Q: The target is Nitrogen regulatory protein.

Target sequence: MTDTSLTIENILAPELTLCRVPASSKKRVMETIAEQIQQHDALLSDTQIFTNLVARERLGSTGIGQGIAIPHCRLEGLDHVVGVLLTLEEGVAFDAIDNQPVDLVFTLIVPKEATSEHLELLSQLAEKFNERAFCDQLRQCTDAGSLYRRMTAETS

Starting minibinder: QEEEEEEEEAKSLVRFIVEFVEDMNGGEGGWSEWTREELEEFYERFKRRGNFRLARALRRILRR

A model of the two together, with the target as the first chain:
């Protein structure tokens, strides 16, 4: 529950940060995300999360280019935003807008009754991913702890 | 050439923001008054924080 606005620190947990995941397809990436969320919060259904992520992806790829994808969906029964950060061991075809493989994925699962609190969260995400050097630093992390700390650290 | 890549990155991130806001606000495309109001707030945040590439990309969309 946030006091003023959501930030990446508020929605991302170390257990929802995965480094150099060996998934080799878009579908496997989404399955991995859903499984990890259920592992972190057993009250959430990995099947429902996967279904909703696929349904959104079918409307148009969430691969935004430069090796980055931001899958997202709404989920009934959720009362807060959940984020998952992962890097992939090898780039995966994602039908991204620039047709480049994706190796950096940040997923957002949003309550069905979404509010305007997402403004700061999306601003932070866009600002971080707009910095190529920062994205490369995430890709260079070799363990989940370092990846999590890099993503949640204050930057200028 | 580096600047051109950075501008394309900013455009892609802004496009993502627009689509995310539309998805989450229940719209099936098209712009509502409150969608524009939210995007103006993104613009002001980016400008205040010195993220001028993002601000410029968003401003161009808002001028449509």
């Amino acid at each position: 529950m946030t006091d003023t606005s959501l930030t990446i620190e508020n929605i991302l947990a170390p257990e929802l940060t995965l480094c150099r995941v060996p998934a080799s397809s878009k579908k496997r990436v989404m399955e991995t995300i859903a499984e990890q969320i259920q592992q972190h919060d057993a009250l959430l259904s990995d099947t429902q999360i996967f279904t909703n992520l696929v349904a959104r992806e079918r409307l148009g790829s969430t691969g935004i280019g430069q090796g980055i994808a931001i899958p997202h969906c709404r989920l009934e029964g959720l009362d807060h935003v959940v984020g998952v950060l992962l890097t992939l061991e090898e780039g995966v075809a994602f039908d991204a807008i620039d047709n480049q493989p994706v190796d950096l994925v940040f997923t957002l699962i949003v309550p069905k009754e979404a509010t305007s609190e997402h403004l700061e969260l999306l601003s932070q995400l866009a600002e971080k991913f707009n910095e190529r050097a920062f994205c490369d630093q995430l890709r260079q992390c070799t363990d989940a702890g370092s990846l999590y700390r890099r993503m949640t650290a204050e930057t200028s | 050439q580096e600047e051109e890549e950075e501008e394309e990155e900013a455009k892609s991130l802004v496009r993502f923001i627009v689509e995310f806001v539309e998805d989450m606000n229940g719209g099936e495309g098209g712009w509502s008054e409150w969608t524009r109001e939210e995007l103006e707030e993104f613009y002001e945040r980016f400008k205040r924080r010195g993220n001028f590439r993002l601000a410029r990309a968003l401003r161009r969309i808002l001028r449509r």

A: Every structure and outcome here is a computed prediction, not a laboratory measurement.

Q: Step 1 changes the binder's phenylalanine 42 to asparagine and arginine 49 to tyrosine. What happens?

A: In helix 2, Phe42 rests against target Leu119, Leu122 and Ser123, while Arg49 forms salt bridges with target Glu120 and Glu127. The modelled interface deteriorates sharply, and no reliable placement of the binder emerges. Losing hydrophobic contact, charge pairing or both may be responsible. The starting design remains the baseline.

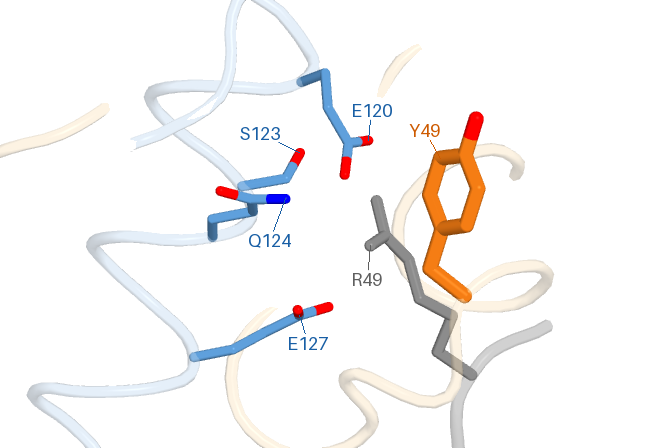
Arginine 49 to tyrosine, overlaid on the earlier pose, with the old side chain gray, the new one orange and target residues, including Glu120 and Glu127, blue. Each close-up shows one of several predicted models, with close polar atoms joined by dashes; a bond that most other predictions lack is treated as absent in the text.

Q: What about step 2, phenylalanine 16 to tyrosine and phenylalanine 20 to valine?

A: Both helix 1 rings touch target His72 and Leu122; Phe16 also meets target Ile70, and Phe20 target Leu108 and Val110. Predicted binding is greatly reduced, so the baseline stays. The binder's position becomes uncertain. Valine may be too small for this hydrophobic patch, though the edits are not separated.

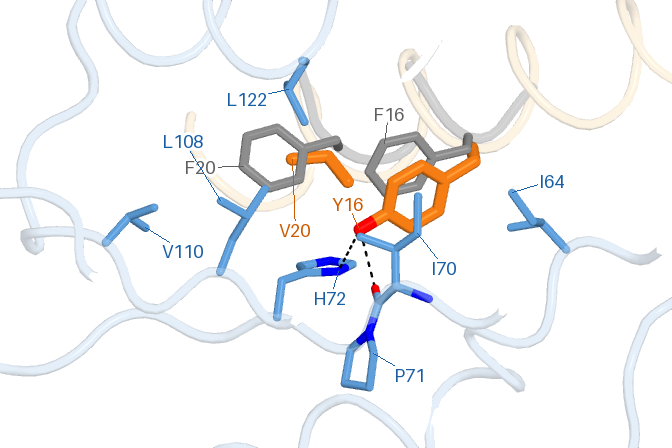
Phenylalanine 16 to tyrosine and phenylalanine 20 to valine, near target Ile70, His72 and Leu122.

Q: Step 3 takes aspartate 23 to glutamate and phenylalanine 42 to leucine. How does it fare?

A: Asp23, in helix 1, pairs with target Arg56 and hydrogen-bonds to target His72; Phe42 covers target Leu119, Leu122 and Ser123. The modelled interface improves, and both edits enter the baseline. Glu23 keeps those bonds and lies against Arg56, Leu42 retains Leu119 and Ser123, and binder Arg49 gains a hydrogen bond to Ser123. Either longer reach at 23 or a more compact hydrophobic group at 42 could help.

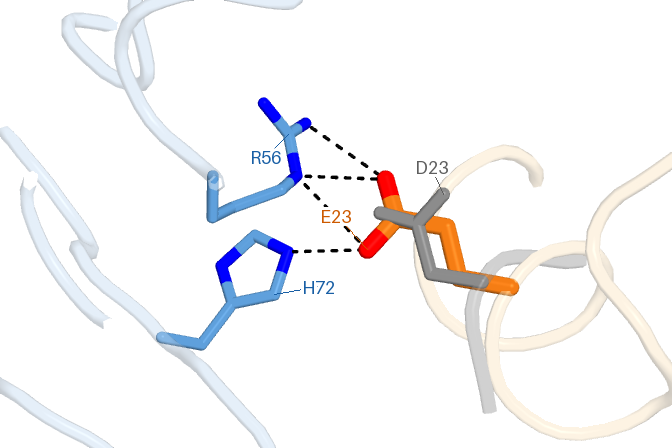
Aspartate 23 to glutamate, with target Arg56 and His72.

Q: And step 4, phenylalanine 46 to alanine?

A: Phe46, in helix 2, lies across target Ser123, Ala126 and Glu127. Predicted binding is reduced severely, and the edit is dropped. No dependable arrangement remains, probably because a methyl group cannot cover the target helix as the ring does.

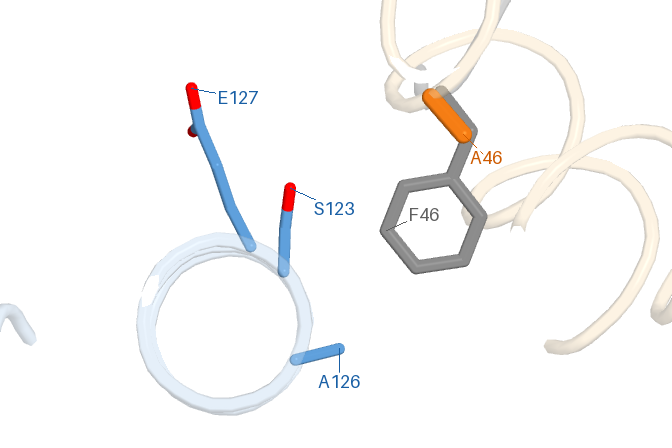
Phenylalanine 46 to alanine, with target Ser123, Ala126 and Glu127.

Q: Step 5 changes glutamate 9 to histidine. What follows?

A: Glu9, in helix 1, touches target Gln66 and forms a salt bridge with target Arg132. Predicted binding is improved, making this the baseline. His9 gives up the bridge, keeps Gln66, meets target Asn130 and hydrogen-bonds to the backbone of target Phe129. A largely uncharged side chain may suit this spot better than an acid.

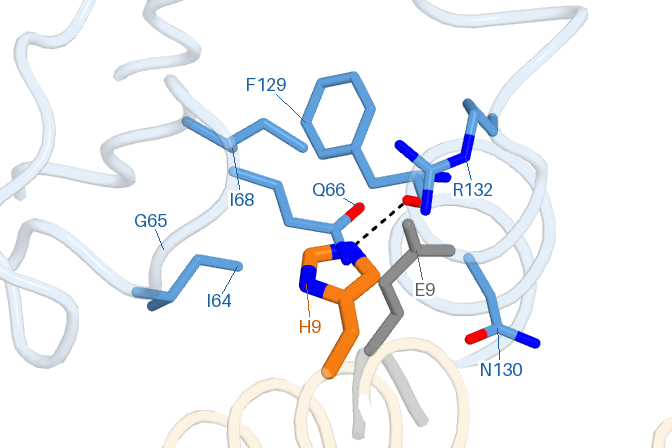
Glutamate 9 to histidine, with target Gln66, Phe129, Asn130 and Arg132.

Q: What comes of step 6, glutamate 5 to glutamine and glutamate 6 to serine?

A: Early in helix 1, Glu5 pairs with target Arg132 and Glu6 grazes target Asn130. Predicted binding is essentially unchanged, and the baseline stands. Both replacements make only faint contact, suggesting that this salt bridge contributes little.

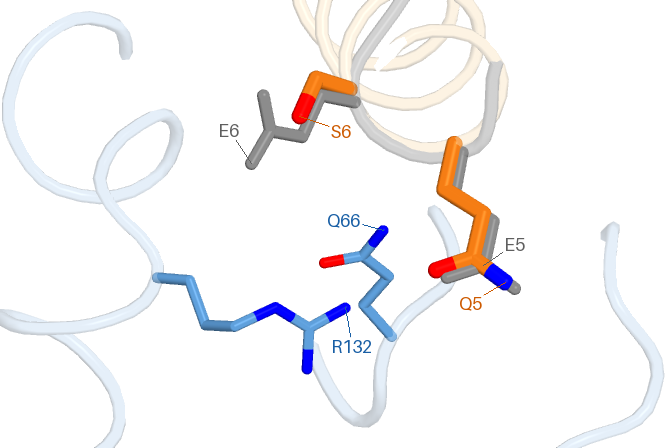
Glutamate 5 to glutamine and glutamate 6 to serine, with target Gln66 and Arg132.

Q: Step 7 is methionine 24 to phenylalanine. What does that do?

A: Met24, in helix 1, touches target Arg74, Val110 and His118, and its backbone hydrogen-bonds to Arg74. The modelled interface holds about level, so methionine stays. Phe24 keeps only the Arg74 interactions, and binder Phe20 loses His118. A bond made through the backbone may explain the tolerance.

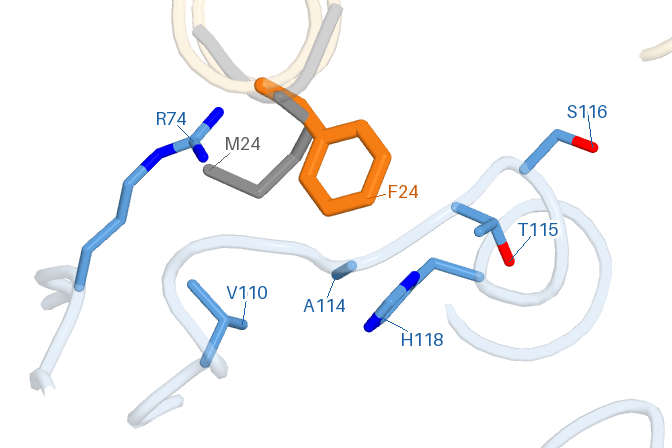
Methionine 24 to phenylalanine, with target Arg74, Val110 and His118.

Q: How about step 8, leucine 13 to phenylalanine?

A: Leu13, midway along helix 1, nestles against target Ile64, Phe129 and Asn130. The modelled interface deteriorates, and leucine is retained. The ring loses Asn130 but adds target Ile70, Leu125 and Ala126, while binder Met24, Glu38 and Phe46 lose contacts. Extra bulk here may shift the binder at a cost elsewhere.

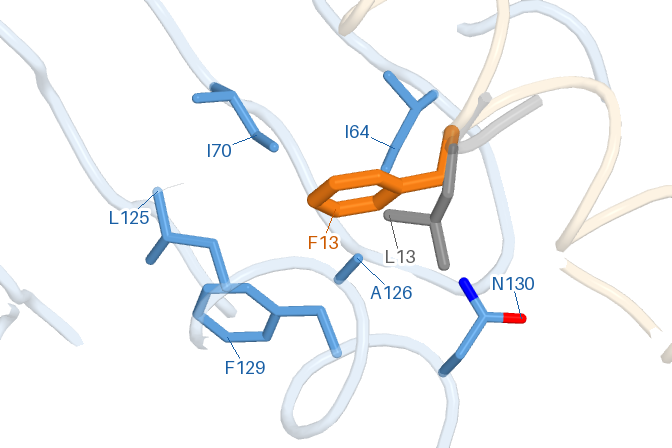
Leucine 13 to phenylalanine, with target Ile64, Ile70, Leu125 and Phe129.

Q: Step 9 combines phenylalanine 20 to histidine with glutamate 23 to asparagine. The result?

A: Phe20 contacts target His72, Leu108, Val110, His118 and Leu122; Glu23 bonds with target Arg56, His72 and Arg74. Predicted binding is reduced, and neither edit is kept. His20 holds only Leu108 and Leu122, and Asn23 only its backbone bond to Arg74. A polar ring probably fits this greasy patch poorly, though the edit at 23 may contribute.

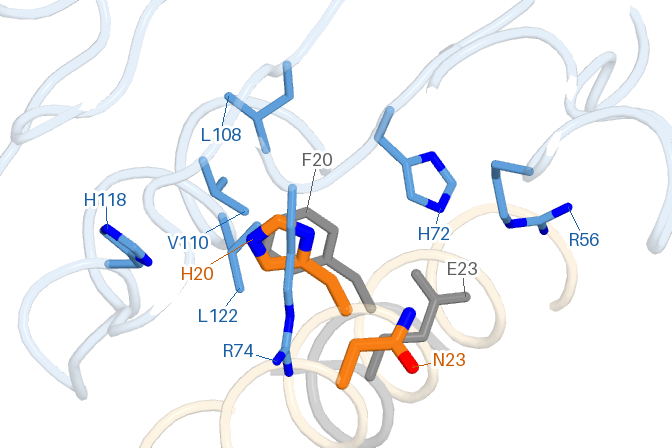
Phenylalanine 20 to histidine and glutamate 23 to asparagine, with target Arg56, His72, Leu108 and Leu122.

Q: And step 10, leucine 13 to serine with phenylalanine 46 to histidine?

A: Leu13 meets target Ile64, Phe129 and Asn130, and Phe46 spans target Ser123, Ala126 and Glu127. The modelled interface deteriorates greatly, leaving the baseline in place. Ser13 hardly reaches the target, His46 keeps only Ser123, and binder Leu54 loses Glu127. Lost hydrophobic coverage at either or both positions is the likely cause.

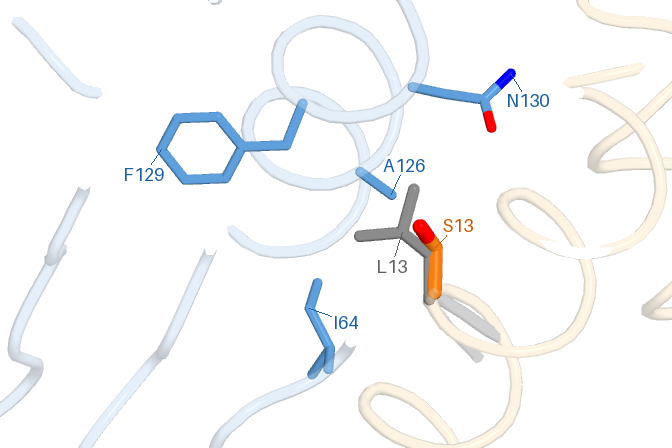
Leucine 13 to serine, with target Ile64, Phe129 and Asn130.

Q: Step 11 changes glutamate 6 to lysine, glutamate 23 to isoleucine and methionine 24 to tyrosine. What happens?

A: Glu6 skims target Asn130, Glu23 bonds with target Arg56, His72 and Arg74, and Met24 touches target Arg74, Val110 and His118. Predicted binding is roughly unchanged, so nothing carries forward. Lys6 stays peripheral and Ile23 keeps only Arg74. Tyr24 leaves Arg74 but adds target Ala114 and hydrogen bonds to the backbone of target Thr115 and Ser116. Gains along that loop may offset the losses.

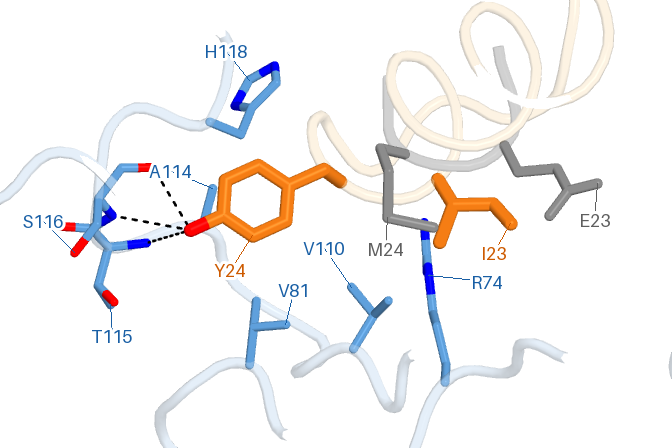
Methionine 24 to tyrosine and glutamate 23 to isoleucine, with target Arg74, Thr115 and Ser116.

Q: What of step 12: valine 21 to arginine, glutamate 23 to aspartate and glutamate 41 to isoleucine?

A: Val21, in helix 1, brushes target Leu122; Glu23 engages target Arg56, His72 and Arg74; Glu41, in helix 2, leans on target Leu119. The modelled interface is about as good as before, and the baseline stays. Arg21 and Ile41 make only glancing contact, while Asp23 keeps Arg56 and His72. Nearby contacts come and go, and either acid appears workable at 23.

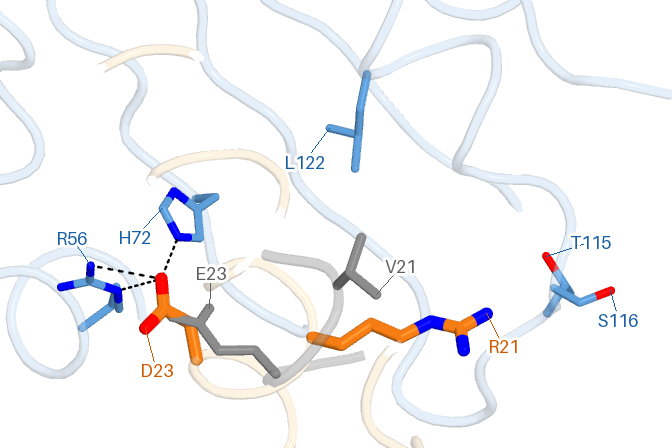
Glutamate 23 to aspartate and valine 21 to arginine, with target Arg56, His72, Thr115 and Ser116.

Q: Step 13 is arginine 45 to asparagine. How does it compare?

A: Arg45, in helix 2, lies along target Leu119 and Glu120, forming a salt bridge with the latter. Predicted binding is reduced, so arginine remains. Asn45 scarcely reaches Glu120, and binder Phe16 loses target Leu122. Length and positive charge probably both matter.

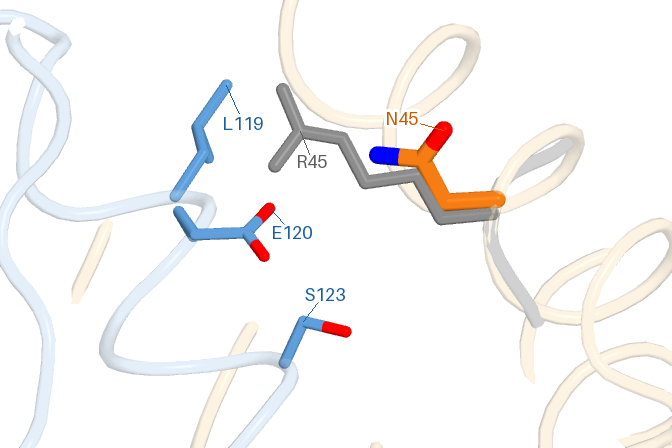
Arginine 45 to asparagine, with target Leu119 and Glu120.

Q: Step 14 brings phenylalanine 16 to tyrosine, tryptophan 34 to arginine and glutamate 38 to glutamine. What follows?

A: Phe16 touches target Ile70, His72 and Leu122. In helix 2, Trp34 has no lasting contact, while Glu38 bonds to target Ser116 and touches target Leu119. The modelled interface improves, and all three edits join the baseline. Tyr16 trades Leu122 for target Thr62 and Ile64, and hydrogen-bonds to His72 and the Ile70 backbone. Arg34 grazes target Thr115, and Gln38 keeps only Leu119. The new hydroxyl plausibly helps, though no edit is isolated. Its acceptance here points to Val20 as the likelier problem in step 2.

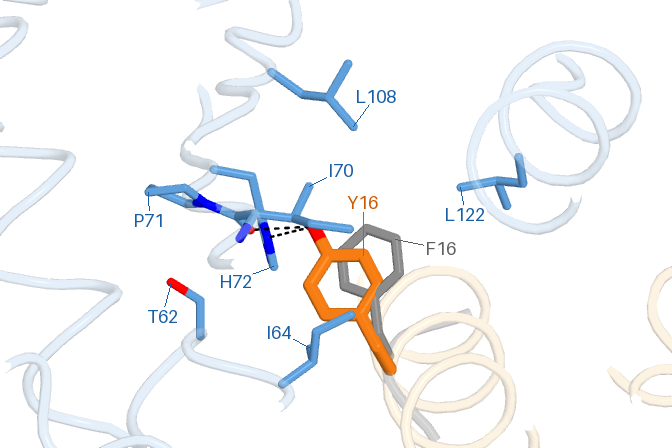
Phenylalanine 16 to tyrosine, with target Thr62, Ile64, Ile70 and His72.

Q: And step 15, histidine 9 to leucine with valine 21 to leucine?

A: His9 touches target Gln66 and Asn130 and bonds to the target's Phe129 backbone; Val21 skims target Leu122. Predicted binding is nearly unchanged, and the baseline holds. Leu9 loses the bond but adds target Ile68, while Leu21 settles against target Leu119 and Leu122. Added packing may compensate, or the bond may matter little.

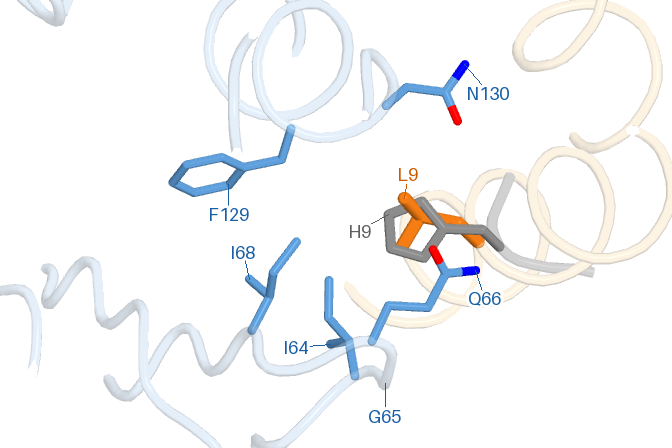
Histidine 9 to leucine, with target Gln66, Ile68, Phe129 and Asn130.

Q: Step 16 changes isoleucine 17 to tyrosine. What is the effect?

A: Ile17, in helix 1, only just reaches target Leu122 and Ala126. The modelled interface deteriorates, and the edit is discarded. Tyr17 presses against both and target Leu125, and binder Glu23 gains contacts, but binder Phe20 loses target His118 and binder Leu42 loses target Leu119. The large ring may disturb its neighbours' fit.

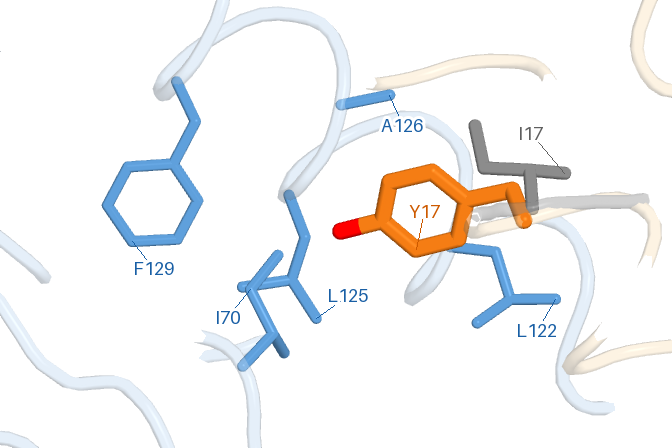
Isoleucine 17 to tyrosine, with target Leu122, Leu125 and Ala126.

Q: How about step 17: glutamate 5 to arginine, histidine 9 to methionine and isoleucine 17 to alanine?

A: Glu5 pairs with target Arg132, His9 engages target Gln66, Phe129 and Asn130, and Ile17 brushes target Leu122 and Ala126. Predicted binding is more or less unchanged, so the baseline remains. Arg5 makes a backbone hydrogen bond to Gln66 but sits near the like charge of Arg132. Met9 keeps only Gln66, and Ala17 grazes Leu122. With mixed shifts elsewhere, the contacts do not clearly explain the tolerance.

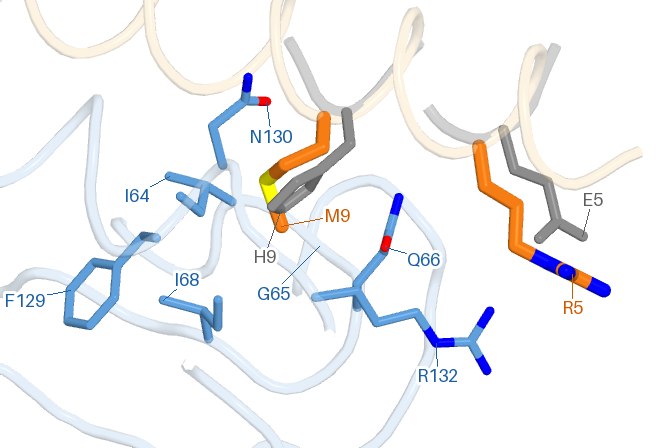
Histidine 9 to methionine and glutamate 5 to arginine, with target Gln66, Phe129 and Arg132.

Q: Which design is best overall?

A: The baseline from step 14, whose predicted binding is greatly improved over the start, with a confidently modelled interface. It carries His9, Tyr16, Glu23, Arg34, Gln38 and Leu42.

Final sequence: QEEEEEEEHAKSLVRYIVEFVEEMNGGEGGWSERTREQLEELYERFKRRGNFRLARALRRILRR

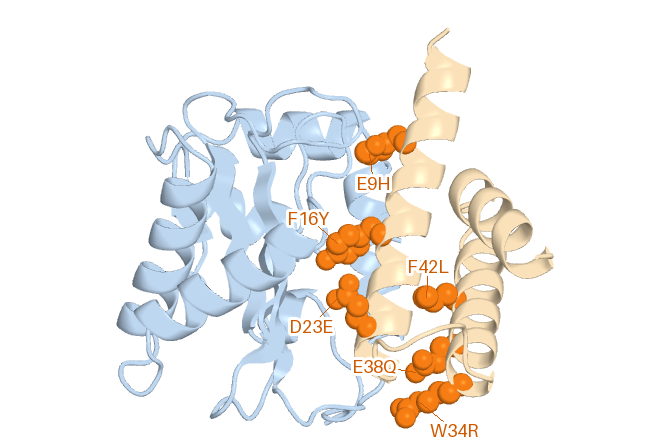
The final complex, with the target pale blue, the binder pale orange and side chains that differ from the start as orange spheres.

Q: What does this target want from a binder?

A: The predictions favor a well-fitted hydrophobic face bordered by charge pairs. On binder helix 1, that means leucine at 13 against target Ile64 and Phe129, an aromatic at 16 by target Ile70 and His72 (tyrosine in the best design), and phenylalanine at 20 over target Leu108, Val110 and Leu122. Histidine is preferred to glutamate at 9, where leucine and methionine also pass alongside other edits. An acid at 23 complements target Arg56, though it appears replaceable.

On helix 2, they favor leucine at 42 and phenylalanine at 46 against the target helix, with arginines at 45 and 49 facing its acidic Glu120 and Glu127. The evidence for 42 and 49 comes from combined edits.

Binder positions 5, 6, 21 and 24 look permissive. The predictions disfavor small or polar replacements at 13, 20, 42 and 46, a short neutral residue at 45, and bulky rings at 13 or 17, where extra local contact comes with losses elsewhere.